A glutamate on a helix, met by several binder side chains at once, marks this site on a response regulator receiver domain-containing protein from Chitinophaga. The binder is a nanobody, numbered sequentially rather than by an antibody scheme.

Target sequence: MTRKILITESEVDIKLLLSSLLKKHYQISFVNDAKLLLEGAFEKPDLFILNSQLPDHNILEVCRRLKSDINTKEIPILIISASEDIDSLMEACPGDDFIRKPFSGSELLAKVHSAINTNITSK

Starting nanobody: QVQLVESGGGLVQAGDSLRLACAASGITFSKVFMGWFRQAPGKEREYIARIGRSGKYPYYADSVKGRYTISRDNAKNTAYLQMNSLKPEDTANYYCAARRNGGNGRRPEYYDYWGQGTQVTVSS

Here is the predicted structure of the unmutated complex.
């Protein structure tokens, strides 16, 4: 069964890059507005990939909401962030893992694989 | 080489408090995030708490929120878990763990280093 990834990103070039890297292995969907995440208006994914700079919303608020909701709190959250902000996000944000921009395709794929494909029996 | 060594476990009665410590060596302690997990016989390892590198950002599992406090002392390379109002359900082997990458890290697979565990047994 194809695992599903829900991605917040608004920059066209970054969306194209993420699509080219991920769509061979995963079903991906993009959400440009974090409001849909806060409202629960999405199909439940196997992984959230969130840009730390979401339009109109604070990434900490989004992550806290997702981690407090019984329907989503067990779903891993991978945060993509610029170098200057990532250390403070790592301290404060309840996301599960972080990737620093700029990143390589192999770094992204490894972190996505680790987040989605962790299996108690096959670790 | 990195070592994490838990201490402070033991046999206590329901309602008691207990303080666990996790002494770290072979690593730059101020650069790692610390977590505590527990495992009862026949069950999966359960996330308990995590604290950031600065000591300012604790996170807790719902099962222990309000009763447990995680802290750290970077000058002593030690993390702590204060457990209050203990219940028989808290009986388990308690493990500390460390990771270099941040976040709430609630799954064991996110942690790079593990202690051997310290047993806590809570009798009624």
């Amino acid at each position: 069964m194809t695992r599903k990834i829900l991605i917040t990103e608004s920059e066209v070039d970054i969306k194209l890059l993420l699509s080219s890297l991920l769509k061979k292995h995963y079903q991906i969907s993009f959400v440009n507005d974090a409001k849909l995440l806060l409202e629960g208006a999405f199909e439940k994914p196997d992984l959230f990939i969130l840009n730390s700079q979401l339009p109109d919303h604070n990434i900490l608020e989004v992550c806290r909401r997702l981690k407090s909701d019984i329907n989503t709190k067990e779903i891993p959250i991978l945060i993509i962030s610029a170098s200057e902000d990532i250390d403070s996000l790592m301290e404060a944000c309840p996301g599960d893992d972080f990737i620093r921009k700029p990143f390589s395709g192999s770094e992204l794929l490894a972190k996505v694989h680790s987040a989605i494909n962790t299996n108690i029996t096959s670790k | 080489q990195v070592q994490l060594v838990e201490s402070g476990g033991g046999l206590v009665q329901a309602g008691d408090s207990l303080r666990l410590a996790c002494a770290a060596s072979g690593i730059t302690f101020s650069k790692v995030f610390m977590g505590w997990f527990r495992q009862a016989p026949g069950k999966e390892r359960e996330y308990i708490a995590r604290i950031g590198r600065s000591g300012k950002y604790p996170y807790y599992a719902d099962s222990v929120k309000g009763r447990y406090t995680i802290s750290r002392d970077n000058a002593k390379n030690t993390a702590y878990l204060q457990m209050n109002s203990l219940k028989p359900e808290d009986t388990a082997n308690y493990y500390c763990a460390a990771r270099r990458n941040g976040g709430n890290g609630r799954r064991p697979e996110y942690y790079d280093y593990w202690g051997q565990g310290t047993q806590v047994t809570v009798s009624s």

All structures and outcomes here are a model's predictions, not laboratory measurements. Each mutant is made from, and compared with, the best design so far, called the incumbent.

## Mutant 1: Tyr57Arg

Tyr57, in the binder's CDR2, rests against target Glu91 and Ala92. Arginine here is predicted to weaken binding greatly. The model cannot place the mutant reliably, perhaps because the aromatic packing is gone.

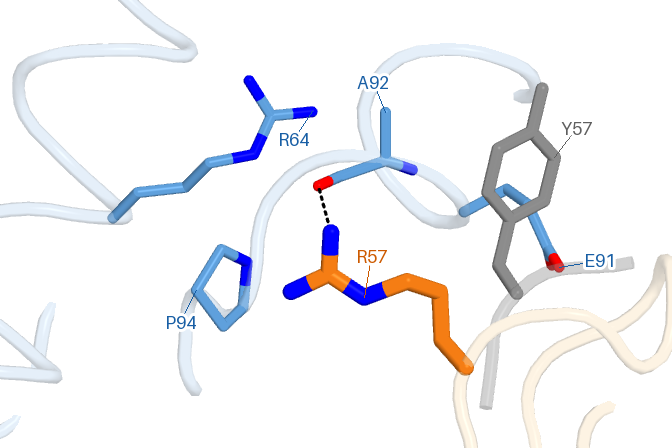
Tyr57Arg near target Arg64, Glu91 and Ala92, with the old side chain gray, the new one orange and target residues blue. Each close-up shows one of several predicted models, with close polar atoms joined by dashes; the description keeps to bonds found in a majority of the models.

## Mutant 2: Phe33Trp and Arg107Gly

Phe33 in CDR1 lies against target Met90 and Glu91, while Arg107 in CDR3 touches target Thr118 and hydrogen-bonds to its backbone. The predicted effect is negative. No dependable pose emerges, and either added bulk or lost contacts could be responsible.

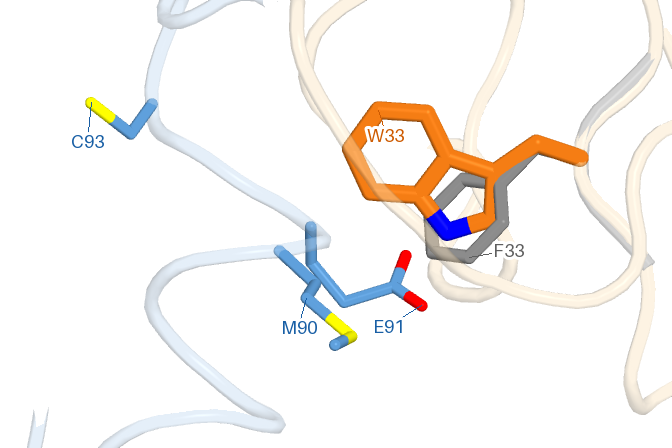
Phe33Trp, overlaid on the incumbent's pose, with target Met90, Glu91 and Cys93.

## Mutant 3: Arg99His

Arg99 in CDR3 forms a salt bridge with target Asp97 and bonds to the Asp96 backbone. The mutant is less likely to bind, by the model. Its placement is uncertain; shorter, mostly neutral histidine probably serves this acidic patch poorly.

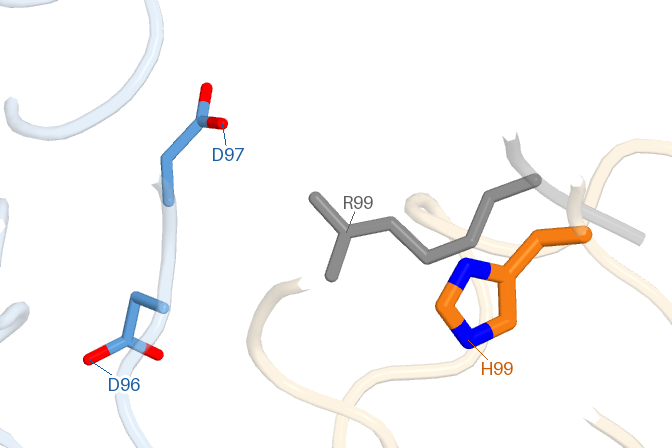
Arg99His beside target Asp96 and Asp97.

## Mutant 4: Gly52Ala

Gly52 in CDR2 only grazes target Glu91. Alanine is predicted to strengthen binding and joins the incumbent. Its methyl group packs against Glu91, apparently filling a small gap, and binder Asn104 gains a hydrogen bond to the backbone of target Pro94.

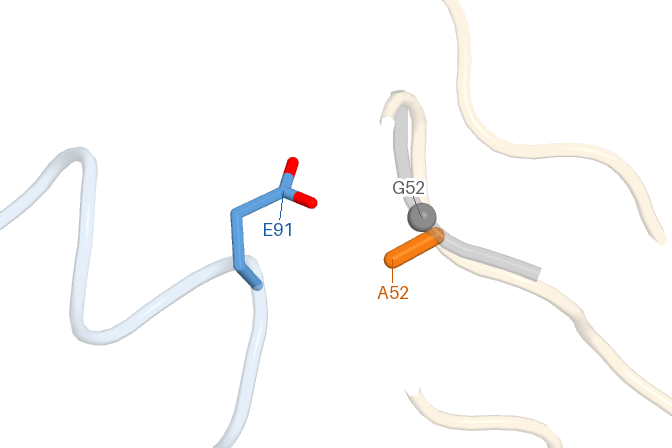
Gly52Ala beside target Glu91.

## Mutant 5: Arg50Ala

Arg50 in CDR2 hydrogen-bonds to the backbone of target Met90. Trimming it is predicted to be helpful, so the mutation is kept. Ala50 makes no lasting contact; binder Tyr110 now packs against target Asp97, while binder Tyr59 loses its bond to target Ala92. Removing a bulky residue may let the loops settle better.

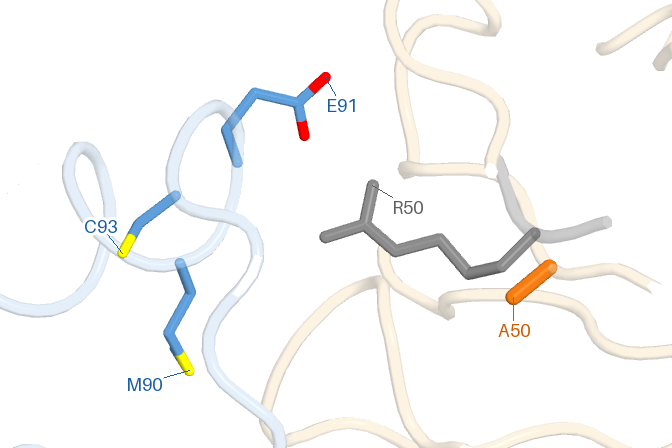
Arg50Ala with target Met90, Glu91 and Cys93.

## Mutant 6: Gly105Arg

Gly105 in CDR3 brushes target Asp96. The mutation is predicted to be harmful. Arginine bonds to the backbones of target Cys93 and Gly95, but the binder shifts, losing some packing on Glu91 and Pro94 and a salt bridge to Glu74. The new contacts seem not to repay those losses.

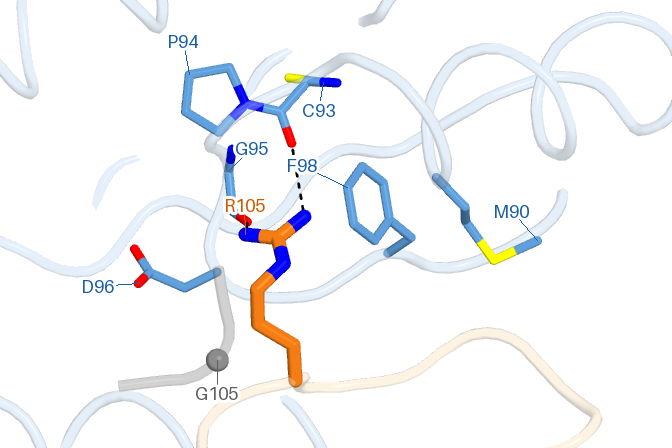
Gly105Arg with target Cys93, Gly95 and Asp96.

## Mutant 7: Tyr57Arg and Tyr110Val

Tyr57 still rests on target Glu91 and Ala92, and Tyr110 in CDR3 lies against target Asp96 and Asp97. The predicted effect is positive, and both mutations carry forward.

Arg57 sits near the like charge of target Arg64, and Val110 hardly reaches the aspartates, but binder Arg106 gains contacts with target Glu74 and a salt bridge to Asp96. CDR3 may have more room to adjust. Tyr57Arg fared badly alone, so its effect probably depends on Val110, the two new alanines, or both.

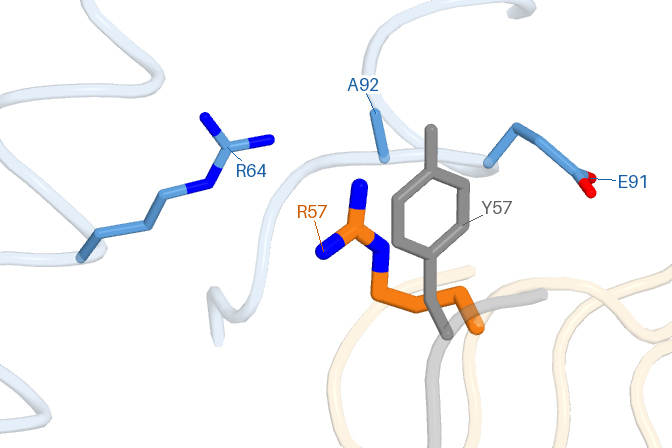
Tyr57Arg with target Arg64, Glu91 and Ala92.

## Mutant 8: Gly102Phe

Gly102 in CDR3 lightly touches target Met90, Asp96 and Phe98. By the model, this mutant is far less likely to bind. It finds no convincing pose, suggesting there is no room for a ring.

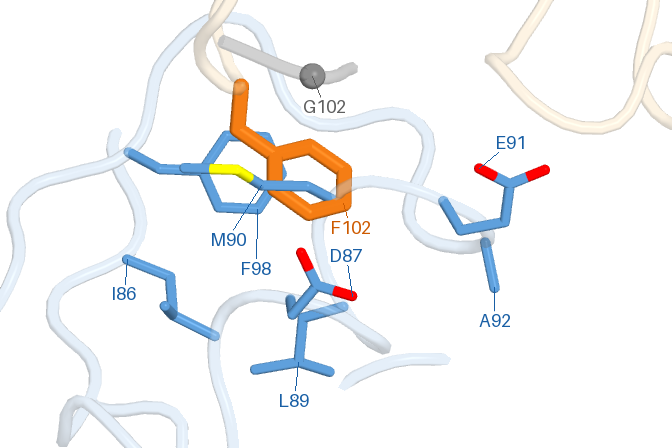
Gly102Phe, overlaid on the incumbent's pose, with target Met90, Glu91 and Phe98.

## Mutant 9: Arg107Asn

Binder Arg107 now pairs with target Asp97, hydrogen-bonds to Ser114 and leans on Ala115 and Thr118. Asparagine is predicted to weaken binding sharply. The pose becomes uncertain, plausibly because this incumbent relies on the salt bridge.

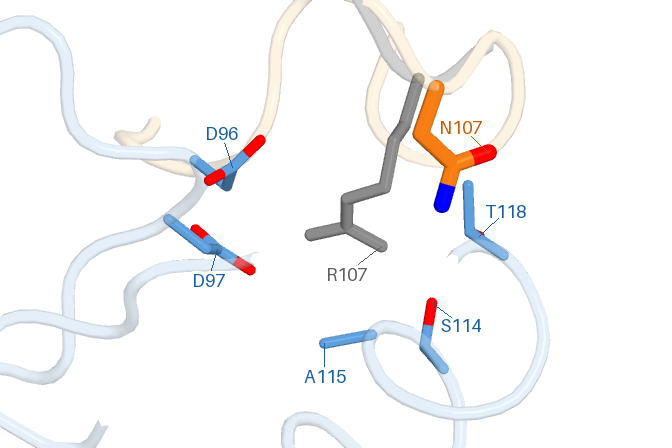
Arg107Asn, overlaid on the incumbent's pose, with target Asp97, Ser114 and Thr118.

## Mutant 10: Phe33Tyr and Gly103Ser

Binder Phe33 contacts target Met90 and Glu91, and Gly103 in CDR3 bonds to Met90 backbone to backbone. The predicted effect is strongly negative, with no reliable pose. Either addition could crowd the area around Met90, but neither is tested alone.

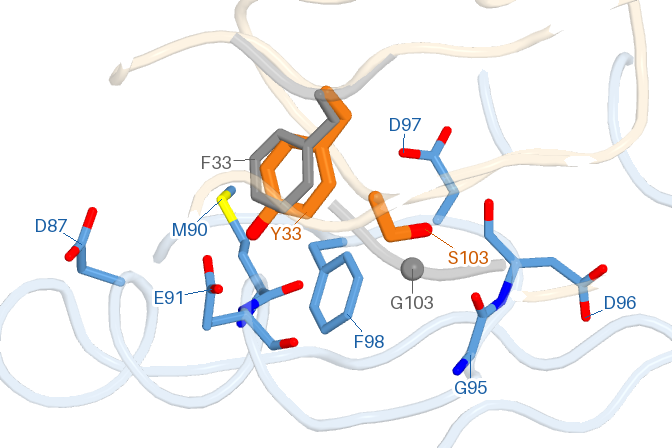
Gly103Ser and Phe33Tyr, overlaid on the incumbent's pose, with target Met90, Glu91 and Gly95.

## Mutant 11: Val110Ser

Binder Val110 scarcely meets target Asp96 and Asp97. Serine is predicted to be harmless but no improvement, so valine stays. Serine holds no persistent contact, suggesting that this position now contributes little directly.

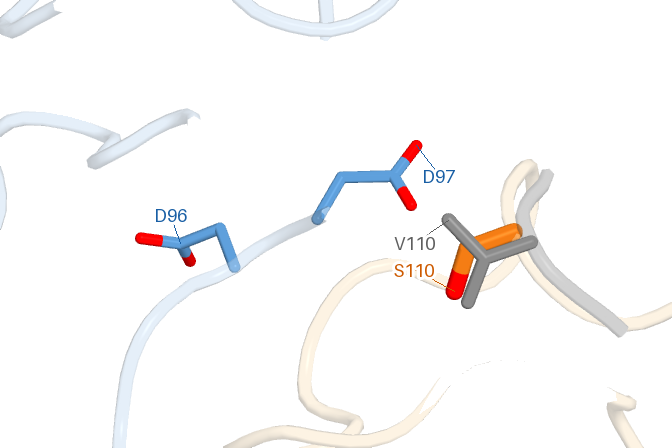
Val110Ser near target Asp96 and Asp97.

## Mutant 12: Arg53Phe and Arg107Ser

Arg53 in CDR2 makes salt bridges and hydrogen bonds with target Asp87 and Glu91; binder Arg107 spans target Asp97, Ser114, Ala115 and Thr118. Together the mutations are predicted to be very harmful. The model settles on no clear pose, perhaps because two acidic patches lose partners at once.

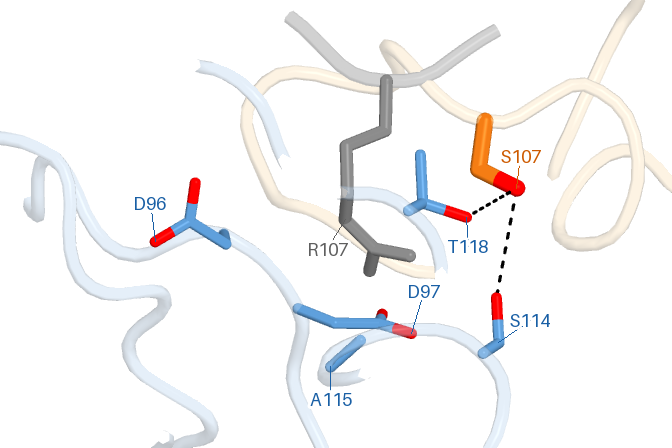
Arg107Ser with target Asp97, Ser114 and Thr118.

## Mutant 13: Asn104Gln and Val110Ile

Asn104 in CDR3 hydrogen-bonds to target Pro94, Gly95 and Asp96, while binder Val110 skims Asp96 and Asp97. Predicted binding is much weaker.

Gln104 keeps its hold on Pro94 and one bond to Gly95 but loses Asp96, and binder Arg106 loses contacts with target Glu74. Ile110 remains peripheral, so the longer amide is the likelier cause, though it is not isolated.

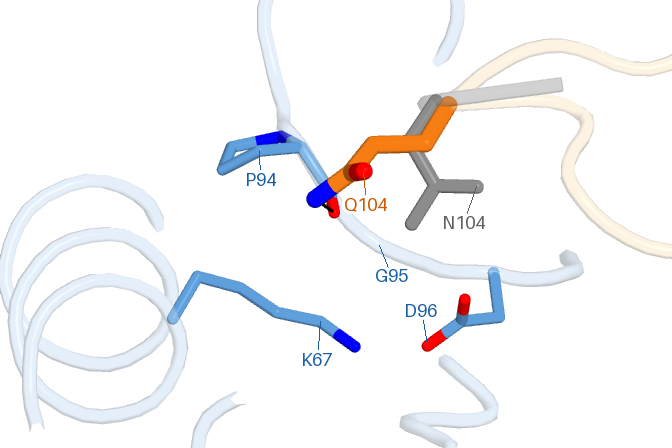
Asn104Gln with target Pro94, Gly95 and Asp96.

## Mutant 14: Arg53Lys

Binder Arg53 bridges target Asp87 and Glu91. With lysine, the design is far less likely to bind, by the model. Lys53 hardly touches either acid, and the pose moves. Charge alone seems insufficient: arginine's broad guanidinium group can bond in more directions.

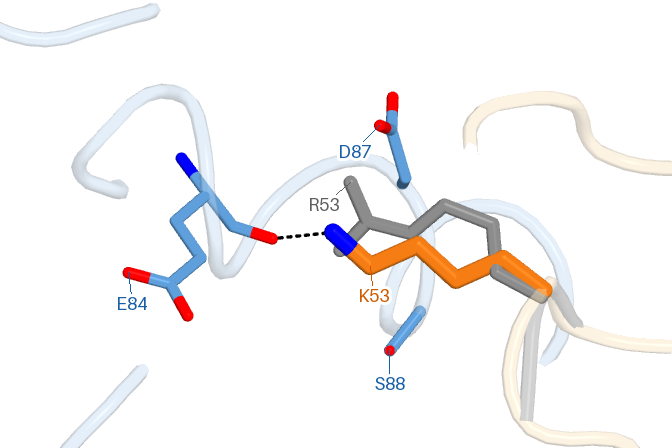
Arg53Lys, with the old binder overlaid on the new pose, near target Glu84, Asp87 and Ser88.

## Mutant 15: Arg57Gln and Arg107Asn

Binder Arg57 lies near target Arg64, and binder Arg107 engages target Asp97, Ser114, Ala115 and Thr118. The pair is predicted to strengthen binding and is kept.

Gln57 grazes target Glu91 and Ala92, and Asn107 hydrogen-bonds to Ser114 and Thr118, though binder Phe33 slips off Glu91. Arg107Asn alone was strongly unfavorable in this same incumbent, so glutamine makes the difference, possibly by relieving repulsion from Arg64.

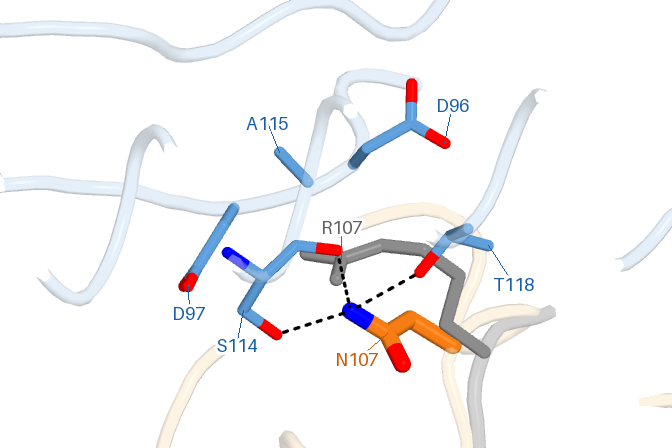
Arg107Asn with target Asp97, Ser114 and Thr118.

## The resulting design

Mutant 15 is the best overall, with a confidently modelled interface and far better predicted binding than the start. It carries Arg50Ala, Gly52Ala, Tyr57Gln, Arg107Asn and Tyr110Val.

Final sequence: QVQLVESGGGLVQAGDSLRLACAASGITFSKVFMGWFRQAPGKEREYIAAIARSGKQPYYADSVKGRYTISRDNAKNTAYLQMNSLKPEDTANYYCAARRNGGNGRNPEVYDYWGQGTQVTVSS

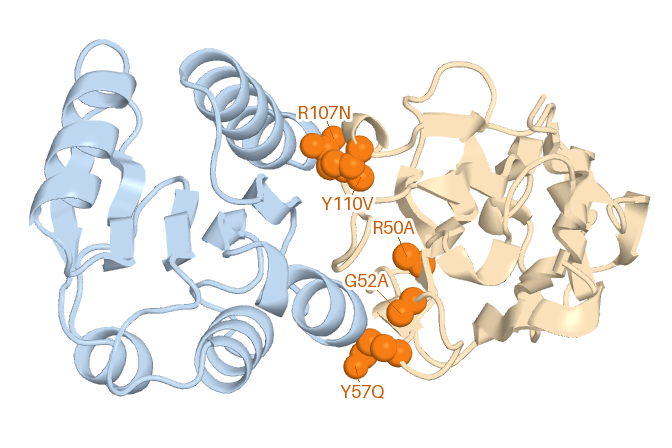
The final complex, with the target pale blue, the binder pale orange and side chains that differ from the start as orange spheres.

## What this target wants

The predictions favor a binder that grips target Glu91 and follows the backbone from Met90 to Phe98. Around Glu91, that means a small alanine at binder position 52, arginine at 53 and a hydrogen-bonding serine at 54, with Phe33 against target Met90. In CDR3, Asn101 and Asn104 supply short amides for target Asp97, Asp96 and the nearby backbone, while Arg106 pairs with target Glu74 and Asp96.

Small residues suit binder positions 50 and 110. Positions 57 and 107 are best judged together, and neutral amides at both fare best among the pairs tried. The model disfavors bulk in place of the CDR3 glycines, histidine at 99, lysine at 53 and, probably, a longer side chain at 104.